Mutating a minibinder against DNA polymerase III subunit beta

The target is DNA polymerase III subunit beta from an unclassified Treponema, or possibly one domain of it.

Target sequence: MSAVQLSDKELTQVISAIRKLPQVERAVIFGSRAKGTSKRGSDVDIALFGDAVRRETVVELSNCLNEETVLPYSFDILDFAAIDNPDLIRHIERVGVLIYSKSDA

Starting binder sequence: PPRREITPEEKERLIATLEEYERLLRKYGDRNEELLYRVAEFIQRIIDTYPLDDPEFRRRMRRVVRLWRRLYRRLEERRERERRR

Folding the sequences together gives this model.
Amino acid sequence: MSAVQLSDKELTQVISAIRKLPQVERAVIFGSRAKGTSKRGSDVDIALFGDAVRRETVVELSNCLNEETVLPYSFDILDFAAIDNPDLIRHIERVGVLIYSKSDA
Amino acid sequence: PPRREITPEEKERLIATLEEYERLLRKYGDRNEELLYRVAEFIQRIIDTYPLDDPEFRRRMRRVVRLWRRLYRRLEERRERERRR
């Protein structure tokens, strides 16, 4: 089980979906899975980074992960640049686990 | 990590189990939280154990997971309402 409490095969599918979106420069998982407090929960929170990330990018990834994959999770996708809640921004910066970087691909 | 080829017999058994879970989810999934976790754990084990390149098998899994995800979101909404009371 990875640091974000997803198996390697599950994480690979998430990364493959993100890689299809050239607007995304980096992606992190945050929330209860990043903190290791997820018990039997099935929520996965992902924040996207990139100057070209837009609402359409978020919707497309959400549709891919939540409708097309066989992953038994509920995925919530956010555009980091569009977040205006400072507590959420600090949370993501503090506990977010990098799962994808376009420059490393 | 090793990928095992799925035999025709394993495929038939897994599809039958997926169909049974789909039936149970439709009948009880809106009020049986343990069923939701059991189905998710079954799907997770399949993902970890078998290749997912068979289109029929993948289609059957996707159908179950879509139903599961809809029911899981309803459960979350209910829990939020009850916490506010």

All structures and binding outcomes here are computational predictions, and none has been measured.

Q: Each mutant is made from the template, the best binder so far. The first changes glutamate 34 to arginine in helix 2 and tryptophan 68 to phenylalanine in helix 3. Glu34 forms a salt bridge with target Arg40, and Trp68 rests against target Ser42, Pro72 and Tyr73. Would one expect this mutant to bind less well than the starting template?

A: Yes, it is predicted to bind far more weakly, and the template stays. The complex cannot be modelled reliably, so the new contacts are unknown. Charge repulsion from target Arg40, the smaller ring at 68, or both could be responsible.

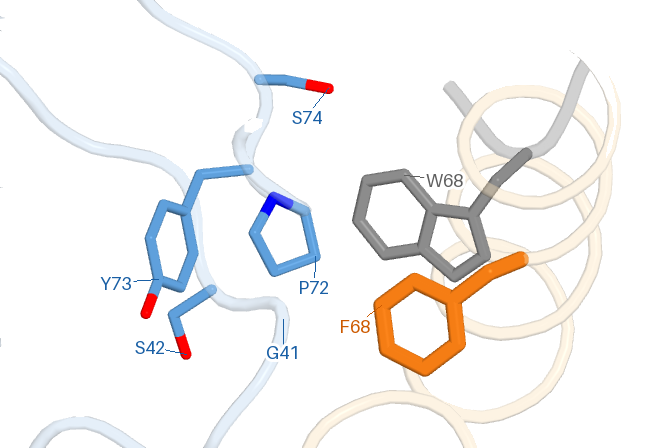
Tryptophan 68 to phenylalanine near target Ser42, Pro72 and Tyr73, with the old side chain gray, the new one orange and target residues blue. Throughout, dashed lines are the polar contacts of just the one model drawn; the description keeps to bonds found in a majority of the models.

Q: Is predicted binding impaired by changing only tryptophan 68 to aspartate, at that same contact with target Ser42, Pro72 and Tyr73?

A: Yes, it is severely impaired in the prediction, and again no trustworthy arrangement emerges. A short, charged side chain probably cannot replace the broad ring that covers the target's proline and tyrosine.

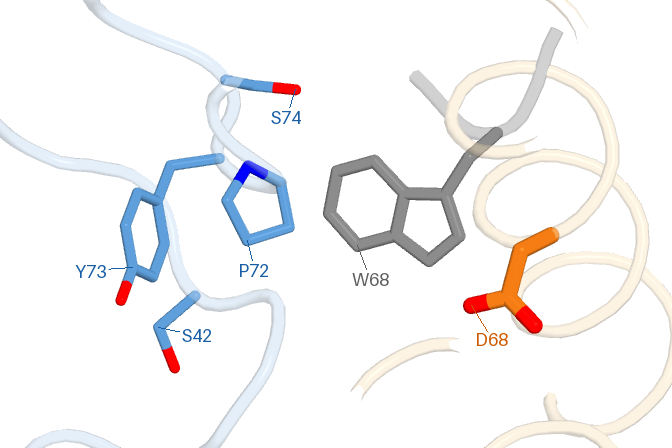
Tryptophan 68 to aspartate, with target Ser42, Pro72, Tyr73 and Ser74.

Q: In binder helix 2, Gln44 lies against target Pro72 and hydrogen-bonds to target Tyr73. Does changing glutamine 44 to arginine leave the target more firmly bound in the model?

A: Yes, it is modelled as more firmly bound, and this mutant becomes the template. Arg44 gives up the hydrogen bond but lies along target Pro72 and Tyr73 and reaches Glu10. A long side chain with a positive tip plausibly suits these rings and the nearby acid.

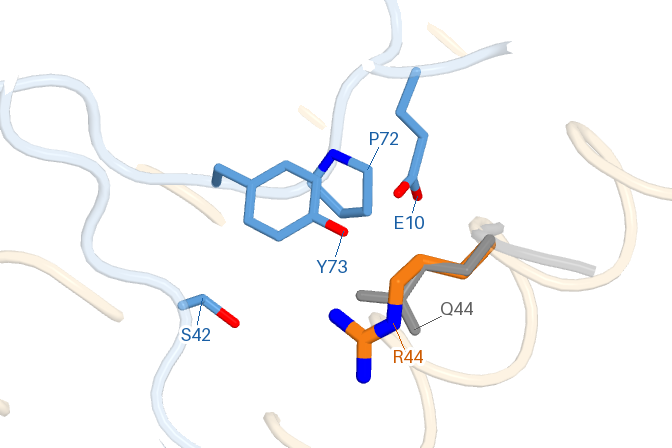
Glutamine 44 to arginine, with target Glu10, Pro72 and Tyr73.

Q: The next mutant changes arginine 3 to serine and glutamate 76 to arginine. Arg3, in the binder's opening loop, has no lasting contact in this template, while Glu76, in helix 3, sits near the similarly charged target Asp43. Does the pair undermine the template's predicted binding?

A: No, it is predicted to build on it, and both mutations enter the template. Ser3 hydrogen-bonds to target Lys9. Arg76 forms salt bridges with target Asp43 and Asp76 and hydrogen-bonds to target Ser74, while binder Arg73 loses its bond to that serine. Turning repulsion into attraction is a likely explanation, but neither mutation is tested alone.

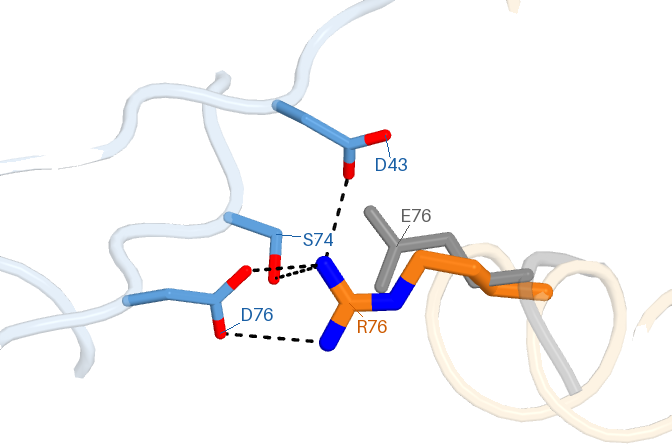
Glutamate 76 to arginine, with target Asp43, Ser74 and Asp76.

Q: Binder Ala40, in helix 2, touches target Pro72. Would one anticipate a drop in predicted binding after changing alanine 40 to valine?

A: No, comparable binding is predicted, so the template stays. Valine touches the same proline, and binder Arg73 regains its bond to target Ser74. The extra bulk apparently fits without adding much.

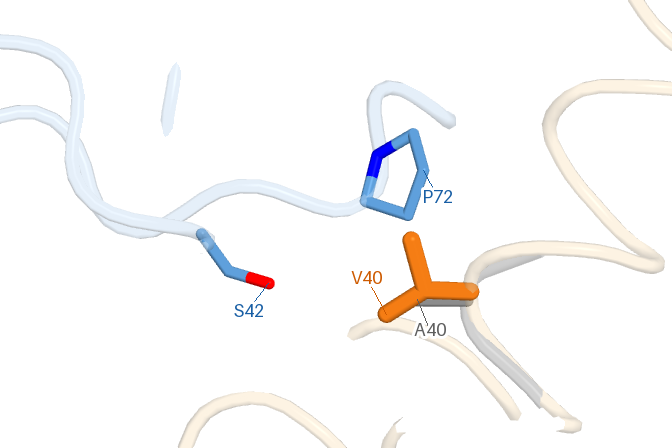
Alanine 40 to valine, with target Ser42 and Pro72.

Q: Binder Arg83, near the end of helix 3, has no persistent contact with the target. Is predicted binding impaired by changing arginine 83 to glutamate?

A: No, predicted binding is preserved, and the template is unchanged. Glutamate makes no lasting contact either, so the position is probably too remote for its charge to matter.

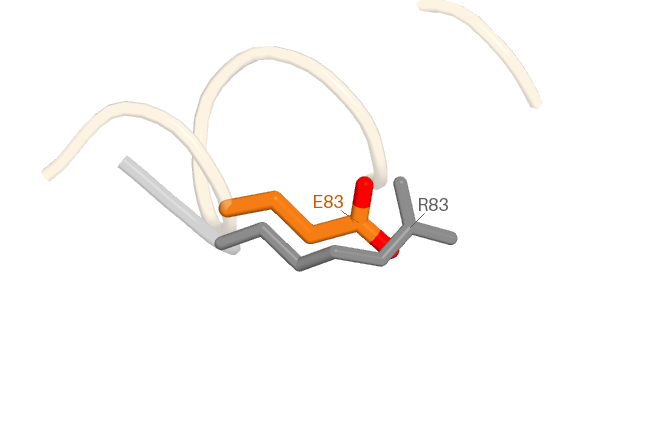
Arginine 83 to glutamate, with no target residue close enough to draw.

Q: Binder Trp68 still covers target Ser42, Pro72 and Tyr73. Is the target predicted to be held more firmly after changing tryptophan 68 to leucine?

A: No, the predicted hold is less firm, and tryptophan stays. Leucine only grazes target Pro72. Binder Arg69 gains a bond to the backbone of target Leu65, but binder Tyr72 loses its bond to the backbone of target Ser42 and its contacts with Asp43. Being nonpolar seems insufficient here: the large ring probably both covers the surface and helps seat Tyr72.

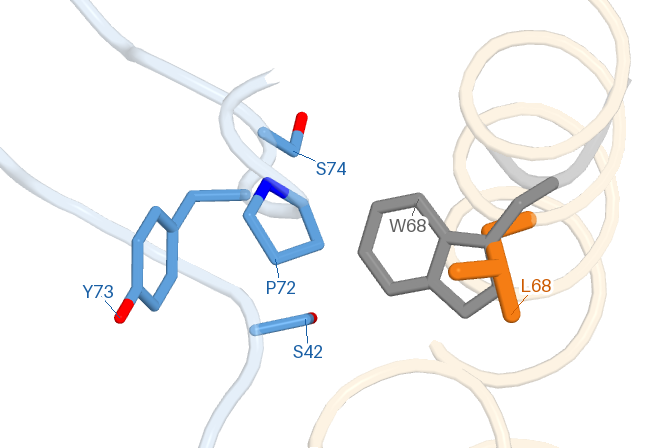
Tryptophan 68 to leucine, with target Ser42, Pro72 and Tyr73.

Q: Binder Asp48, in helix 2, hydrogen-bonds to target Ser7 and makes a backbone hydrogen bond with target Lys9. Does changing aspartate 48 to tyrosine undermine the template?

A: No, the mutant keeps pace in predicted binding, though it is not adopted. The backbone bond survives and the bond to target Ser7 disappears, suggesting that the latter contributes little.

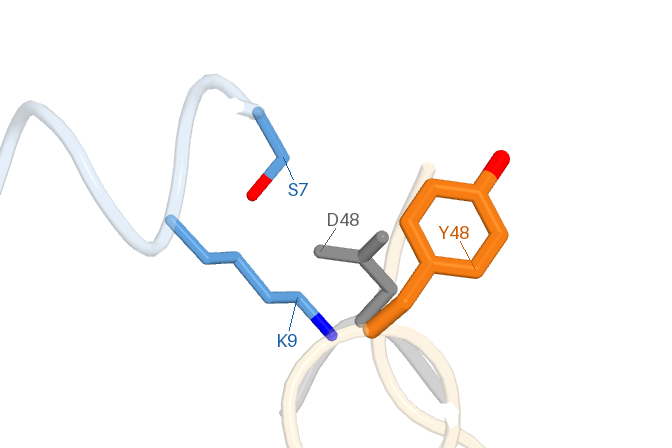
Aspartate 48 to tyrosine, with target Ser7 and Lys9.

Q: In helix 3, binder Arg66 hydrogen-bonds to the backbone of target Glu67. Should we expect predicted binding to weaken on changing arginine 66 to asparagine?

A: No, similar binding is expected, and the template stands. The shorter side chain merely brushes target Asn66 and Glu67, so the original bond appears dispensable.

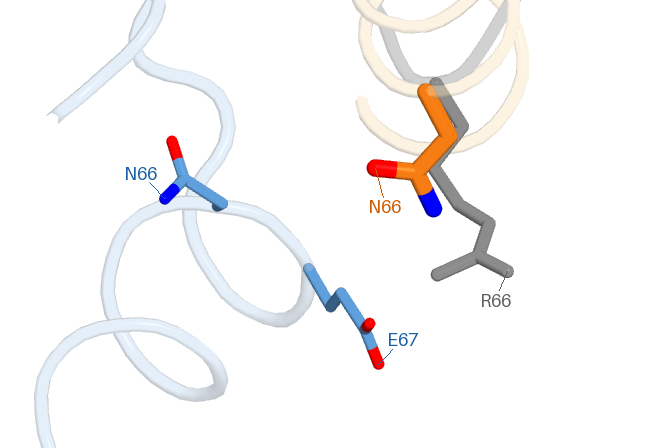
Arginine 66 to asparagine, with target Asn66 and Glu67.

Q: Binder Glu34 pairs with target Arg40, and binder Met61, in helix 3, leans on target Val70. Is predicted binding impaired by changing glutamate 34 to aspartate together with methionine 61 to isoleucine?

A: No, it is preserved in the model, and neither mutation is kept. Asp34 scarcely reaches target Arg40, while Ile61 maintains the contact with Val70. Unless the mutations offset each other, that salt bridge is not essential.

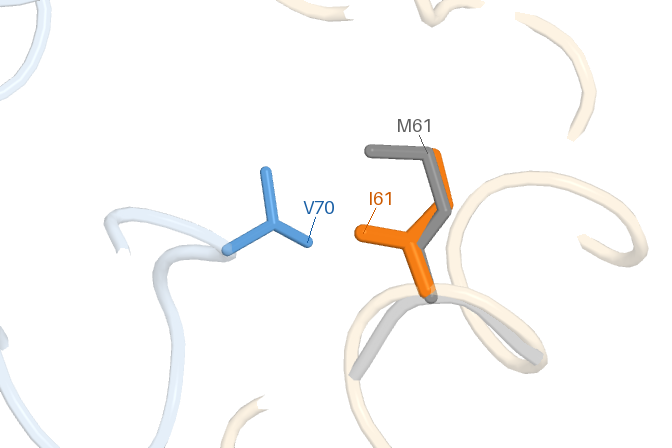
Methionine 61 to isoleucine, with target Val70.

Q: Binder Arg44 contacts target Glu10, Pro72 and Tyr73, and binder Arg76 bonds with target Asp43, Asp76 and Ser74. Does changing arginine 44 to methionine and arginine 76 to histidine tighten the predicted hold?

A: No, the predicted hold is far looser, so both arginines remain. Met44 keeps target Pro72 and Tyr73 but loses Glu10. His76 makes only glancing contact with target Asp43, although binder Arg73 picks up the bond to target Ser74. Removing positive charge near the target's acids is the likely cost, but it cannot be divided between the mutations.

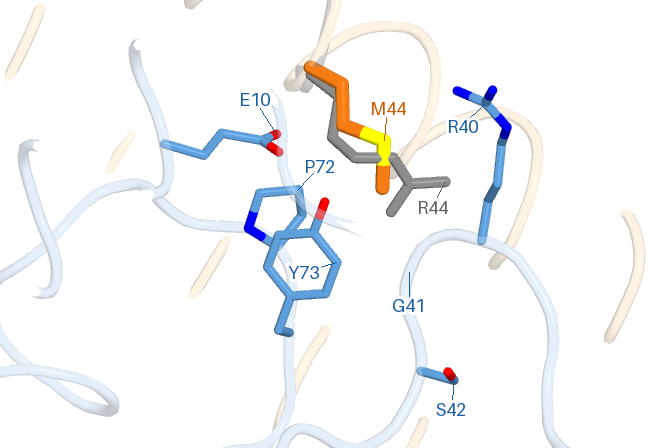
Arginine 44 to methionine, with target Glu10, Pro72 and Tyr73.

Q: Binder Met61 rests on target Val70. Does changing methionine 61 to alanine undermine what the template does well?

A: No, predicted binding keeps pace, and the template stays. Even alanine touches target Val70. Elsewhere, binder Ile47 gains a backbone hydrogen bond with target Lys9, and binder Arg73 bonds to target Ser74. Size seems to matter little at 61.

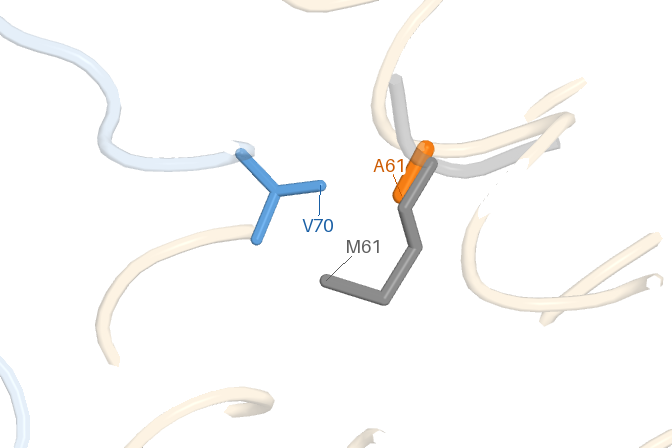
Methionine 61 to alanine, with target Val70.

Q: Binder Arg44 spans target Glu10, Pro72 and Tyr73. Would one anticipate weaker predicted binding from changing arginine 44 to lysine?

A: No, about equal binding is predicted, and arginine is retained. Lysine keeps target Pro72 and Tyr73, loses Glu10 and approaches the positive target Arg33. Binder Glu41 loses its salt bridge with target Arg40, and the bond to target Ser74 passes from binder Arg76 to Arg73. A long, positive side chain may therefore matter more than touching Glu10 directly.

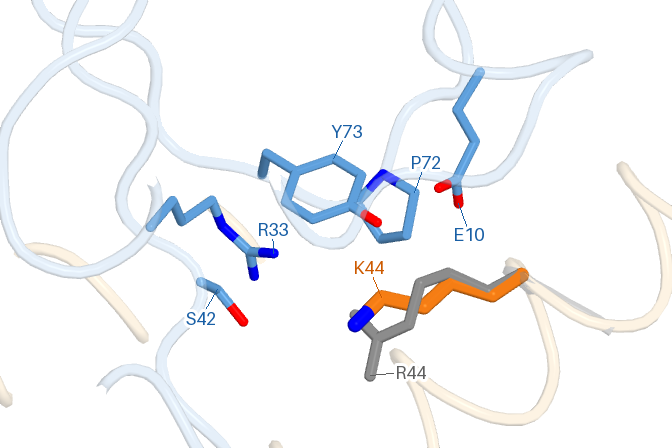
Arginine 44 to lysine, with target Glu10, Arg33, Pro72 and Tyr73.

Q: Binder Leu52, in a loop, just skims target Val70. Binder Arg69, in helix 3, lies against target Asn66 and hydrogen-bonds to the backbones of Asn66, Leu71 and Tyr73. Is predicted binding impaired by changing leucine 52 to phenylalanine and arginine 69 to tyrosine?

A: No, it is predicted to hold level, and the template is unchanged. Phe52 has no lasting contact, while Tyr69 lies against target Asn66, Glu67 and Ser74. Either the ring compensates for the lost bonds, or they contribute less than they appear to.

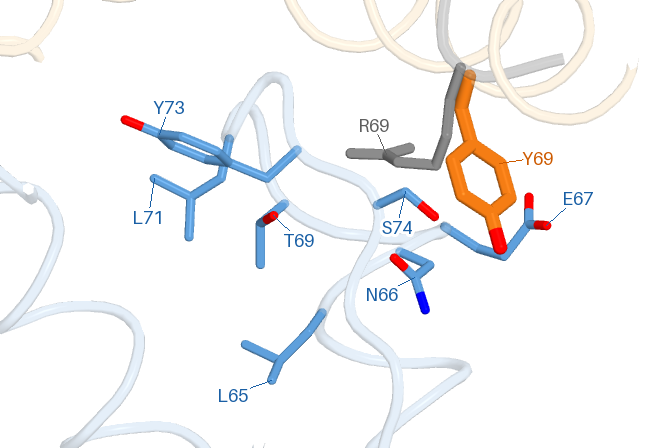
Arginine 69 to tyrosine, with target Asn66, Glu67, Leu71, Tyr73 and Ser74.

Q: With binder Arg69 still bonded to the target's backbone, does changing arginine 69 to alanine leave the target more firmly bound in the model?

A: No, it is modelled as about equally firmly bound, and the template stays. Alanine makes no sustained contact, so the contacts alone do not explain the result. Arginine's network here appears to be optional.

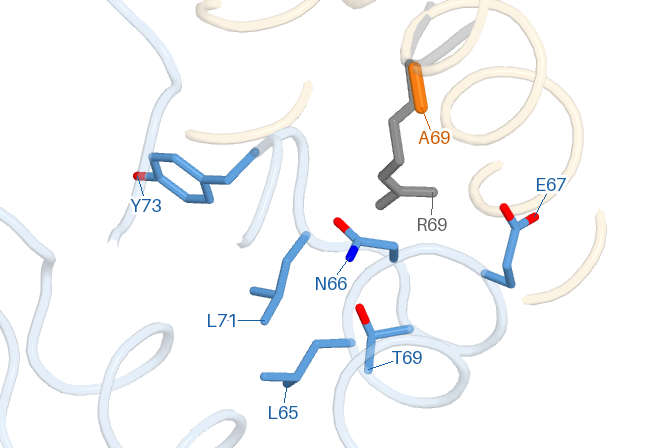
Arginine 69 to alanine, with target Asn66, Leu71 and Tyr73.

Q: Binder Tyr37, in helix 2, lies against target Arg40, and Arg69 makes the same backbone bonds as before. Does changing tyrosine 37 to arginine together with arginine 69 to lysine undermine the template?

A: Yes, predicted binding weakens, and both mutations are dropped. Arg37 has no stable contact, while Lys69 touches target Asn66 and bonds to the backbones of Leu65, Asn66, Thr69 and Leu71. Binder Glu34 loses its salt bridge with target Arg40, and binder Tyr72 its bond to the backbone of target Ser42. Since 69 tolerates alanine, suspicion falls on the positive charge placed near target Arg40, though that mutation is not isolated.

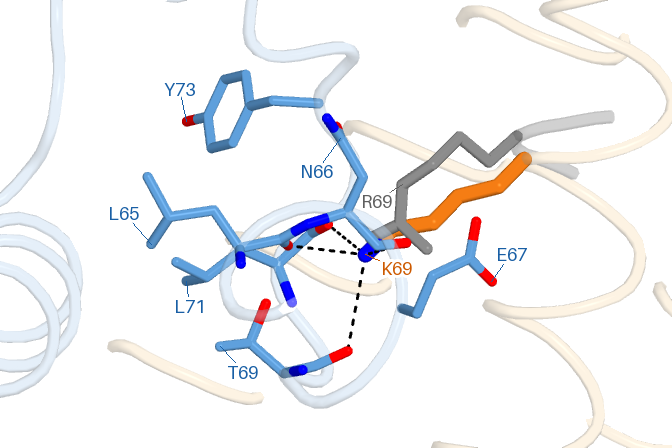
Arginine 69 to lysine, with target Leu65, Asn66, Thr69 and Leu71.

Q: Binder Arg62, in helix 3, hydrogen-bonds to the backbone of target Glu68. Would one expect predicted binding to fall after changing arginine 62 to leucine?

A: No, stronger binding is expected, and this mutant becomes the template. Leucine nestles against target Glu68, Thr69 and Val70, and binder Arg73 regains its bond to target Ser74. That bond also returns in mutants that bring no gain, so nonpolar contact around target Val70 is the likelier cause.

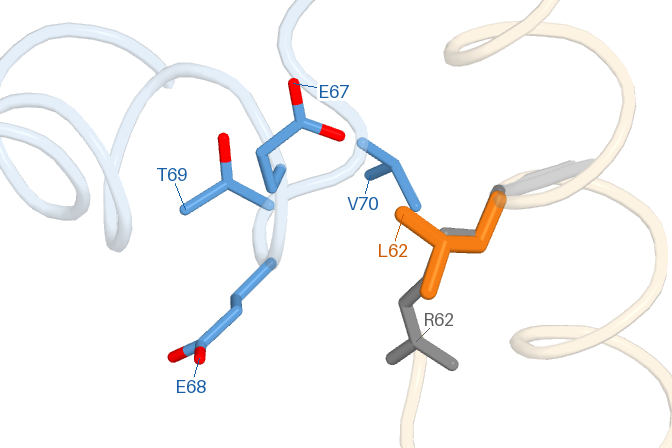
Arginine 62 to leucine, with target Glu68, Thr69 and Val70.

Q: Binder Lys27, in helix 1, makes no regular contact with the target. Is predicted binding impaired by changing lysine 27 to glutamate?

A: No, it is preserved in the prediction, and the template stands. Glu27 also stays clear of the target, which probably explains the tolerance. Binder Asp48 comes near the similarly charged target Glu10 without evident cost.

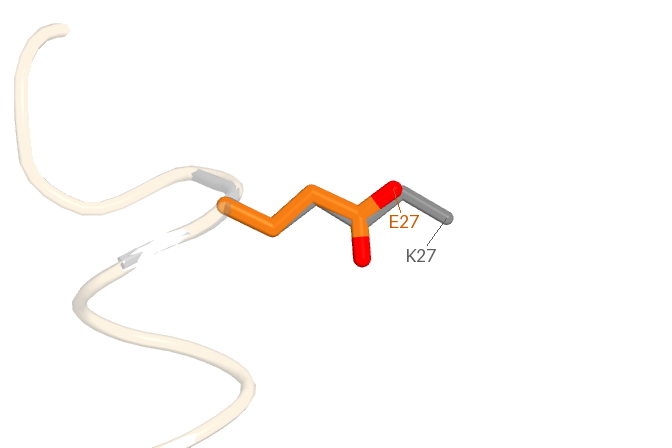
Lysine 27 to glutamate, with no target residue near enough to show.

Q: Binder Ile43, in helix 2, presses against target Pro72. Does changing isoleucine 43 to valine give a firmer predicted hold?

A: No, the predicted hold is much the same, and isoleucine stays. Valine still meets the proline, which apparently suffices, even though binder Arg73 loses its contacts with target Asn66.

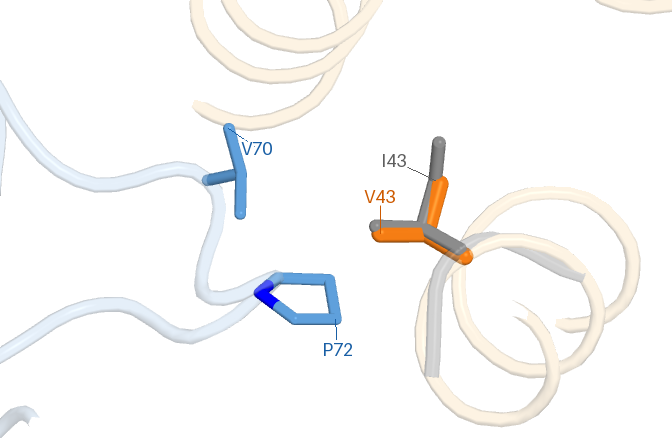
Isoleucine 43 to valine, with target Val70 and Pro72.

The best design overall carries arginine 3 to serine, glutamine 44 to arginine, arginine 62 to leucine and glutamate 76 to arginine. It is predicted to bind far better than the starting design, and its interface is modelled with confidence.

Final binder sequence: PPSREITPEEKERLIATLEEYERLLRKYGDRNEELLYRVAEFIRRIIDTYPLDDPEFRRRMLRVVRLWRRLYRRLRERRERERRR

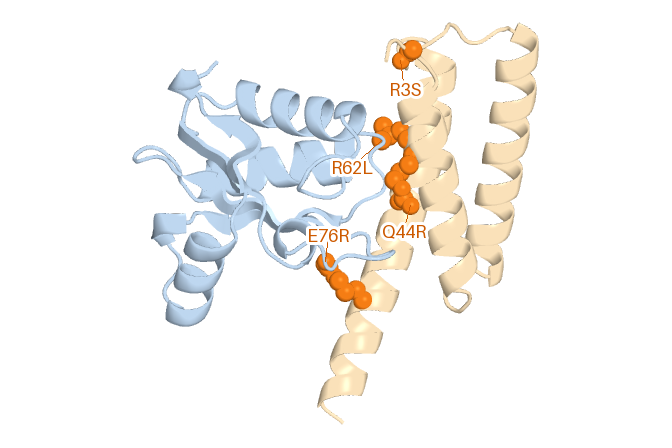
The whole final complex, with the target pale blue, the binder pale orange and the side chains that differ from the start as orange spheres.

The predictions favor a binder whose second and third helices cover the target loop from Val70 to Tyr73. They favor tryptophan at binder position 68, over target Ser42, Pro72 and Tyr73, and leucine rather than arginine at 62, beside target Val70. Nearby positions 40, 43 and 61 accept the nonpolar replacements tried. Binder Ile47, Val65 and Tyr72 also sit in the interface but are untested.

The predictions also favor a long, positive side chain at binder position 44, either arginine or lysine. Arginine at 76, facing target Asp43 and Asp76, is favored too, although its gain comes together with Ser3. The side-chain hydrogen bonds at binder positions 48, 66 and 69 appear expendable, and charge reversals at 27 and 83 make little difference.

The predictions argue against shrinking binder Trp68 or removing the positive charges at 44 and 76 together. More tentatively, since the evidence comes from double mutants, they argue against arginine at binder positions 34 and 37, which face the target's own Arg40.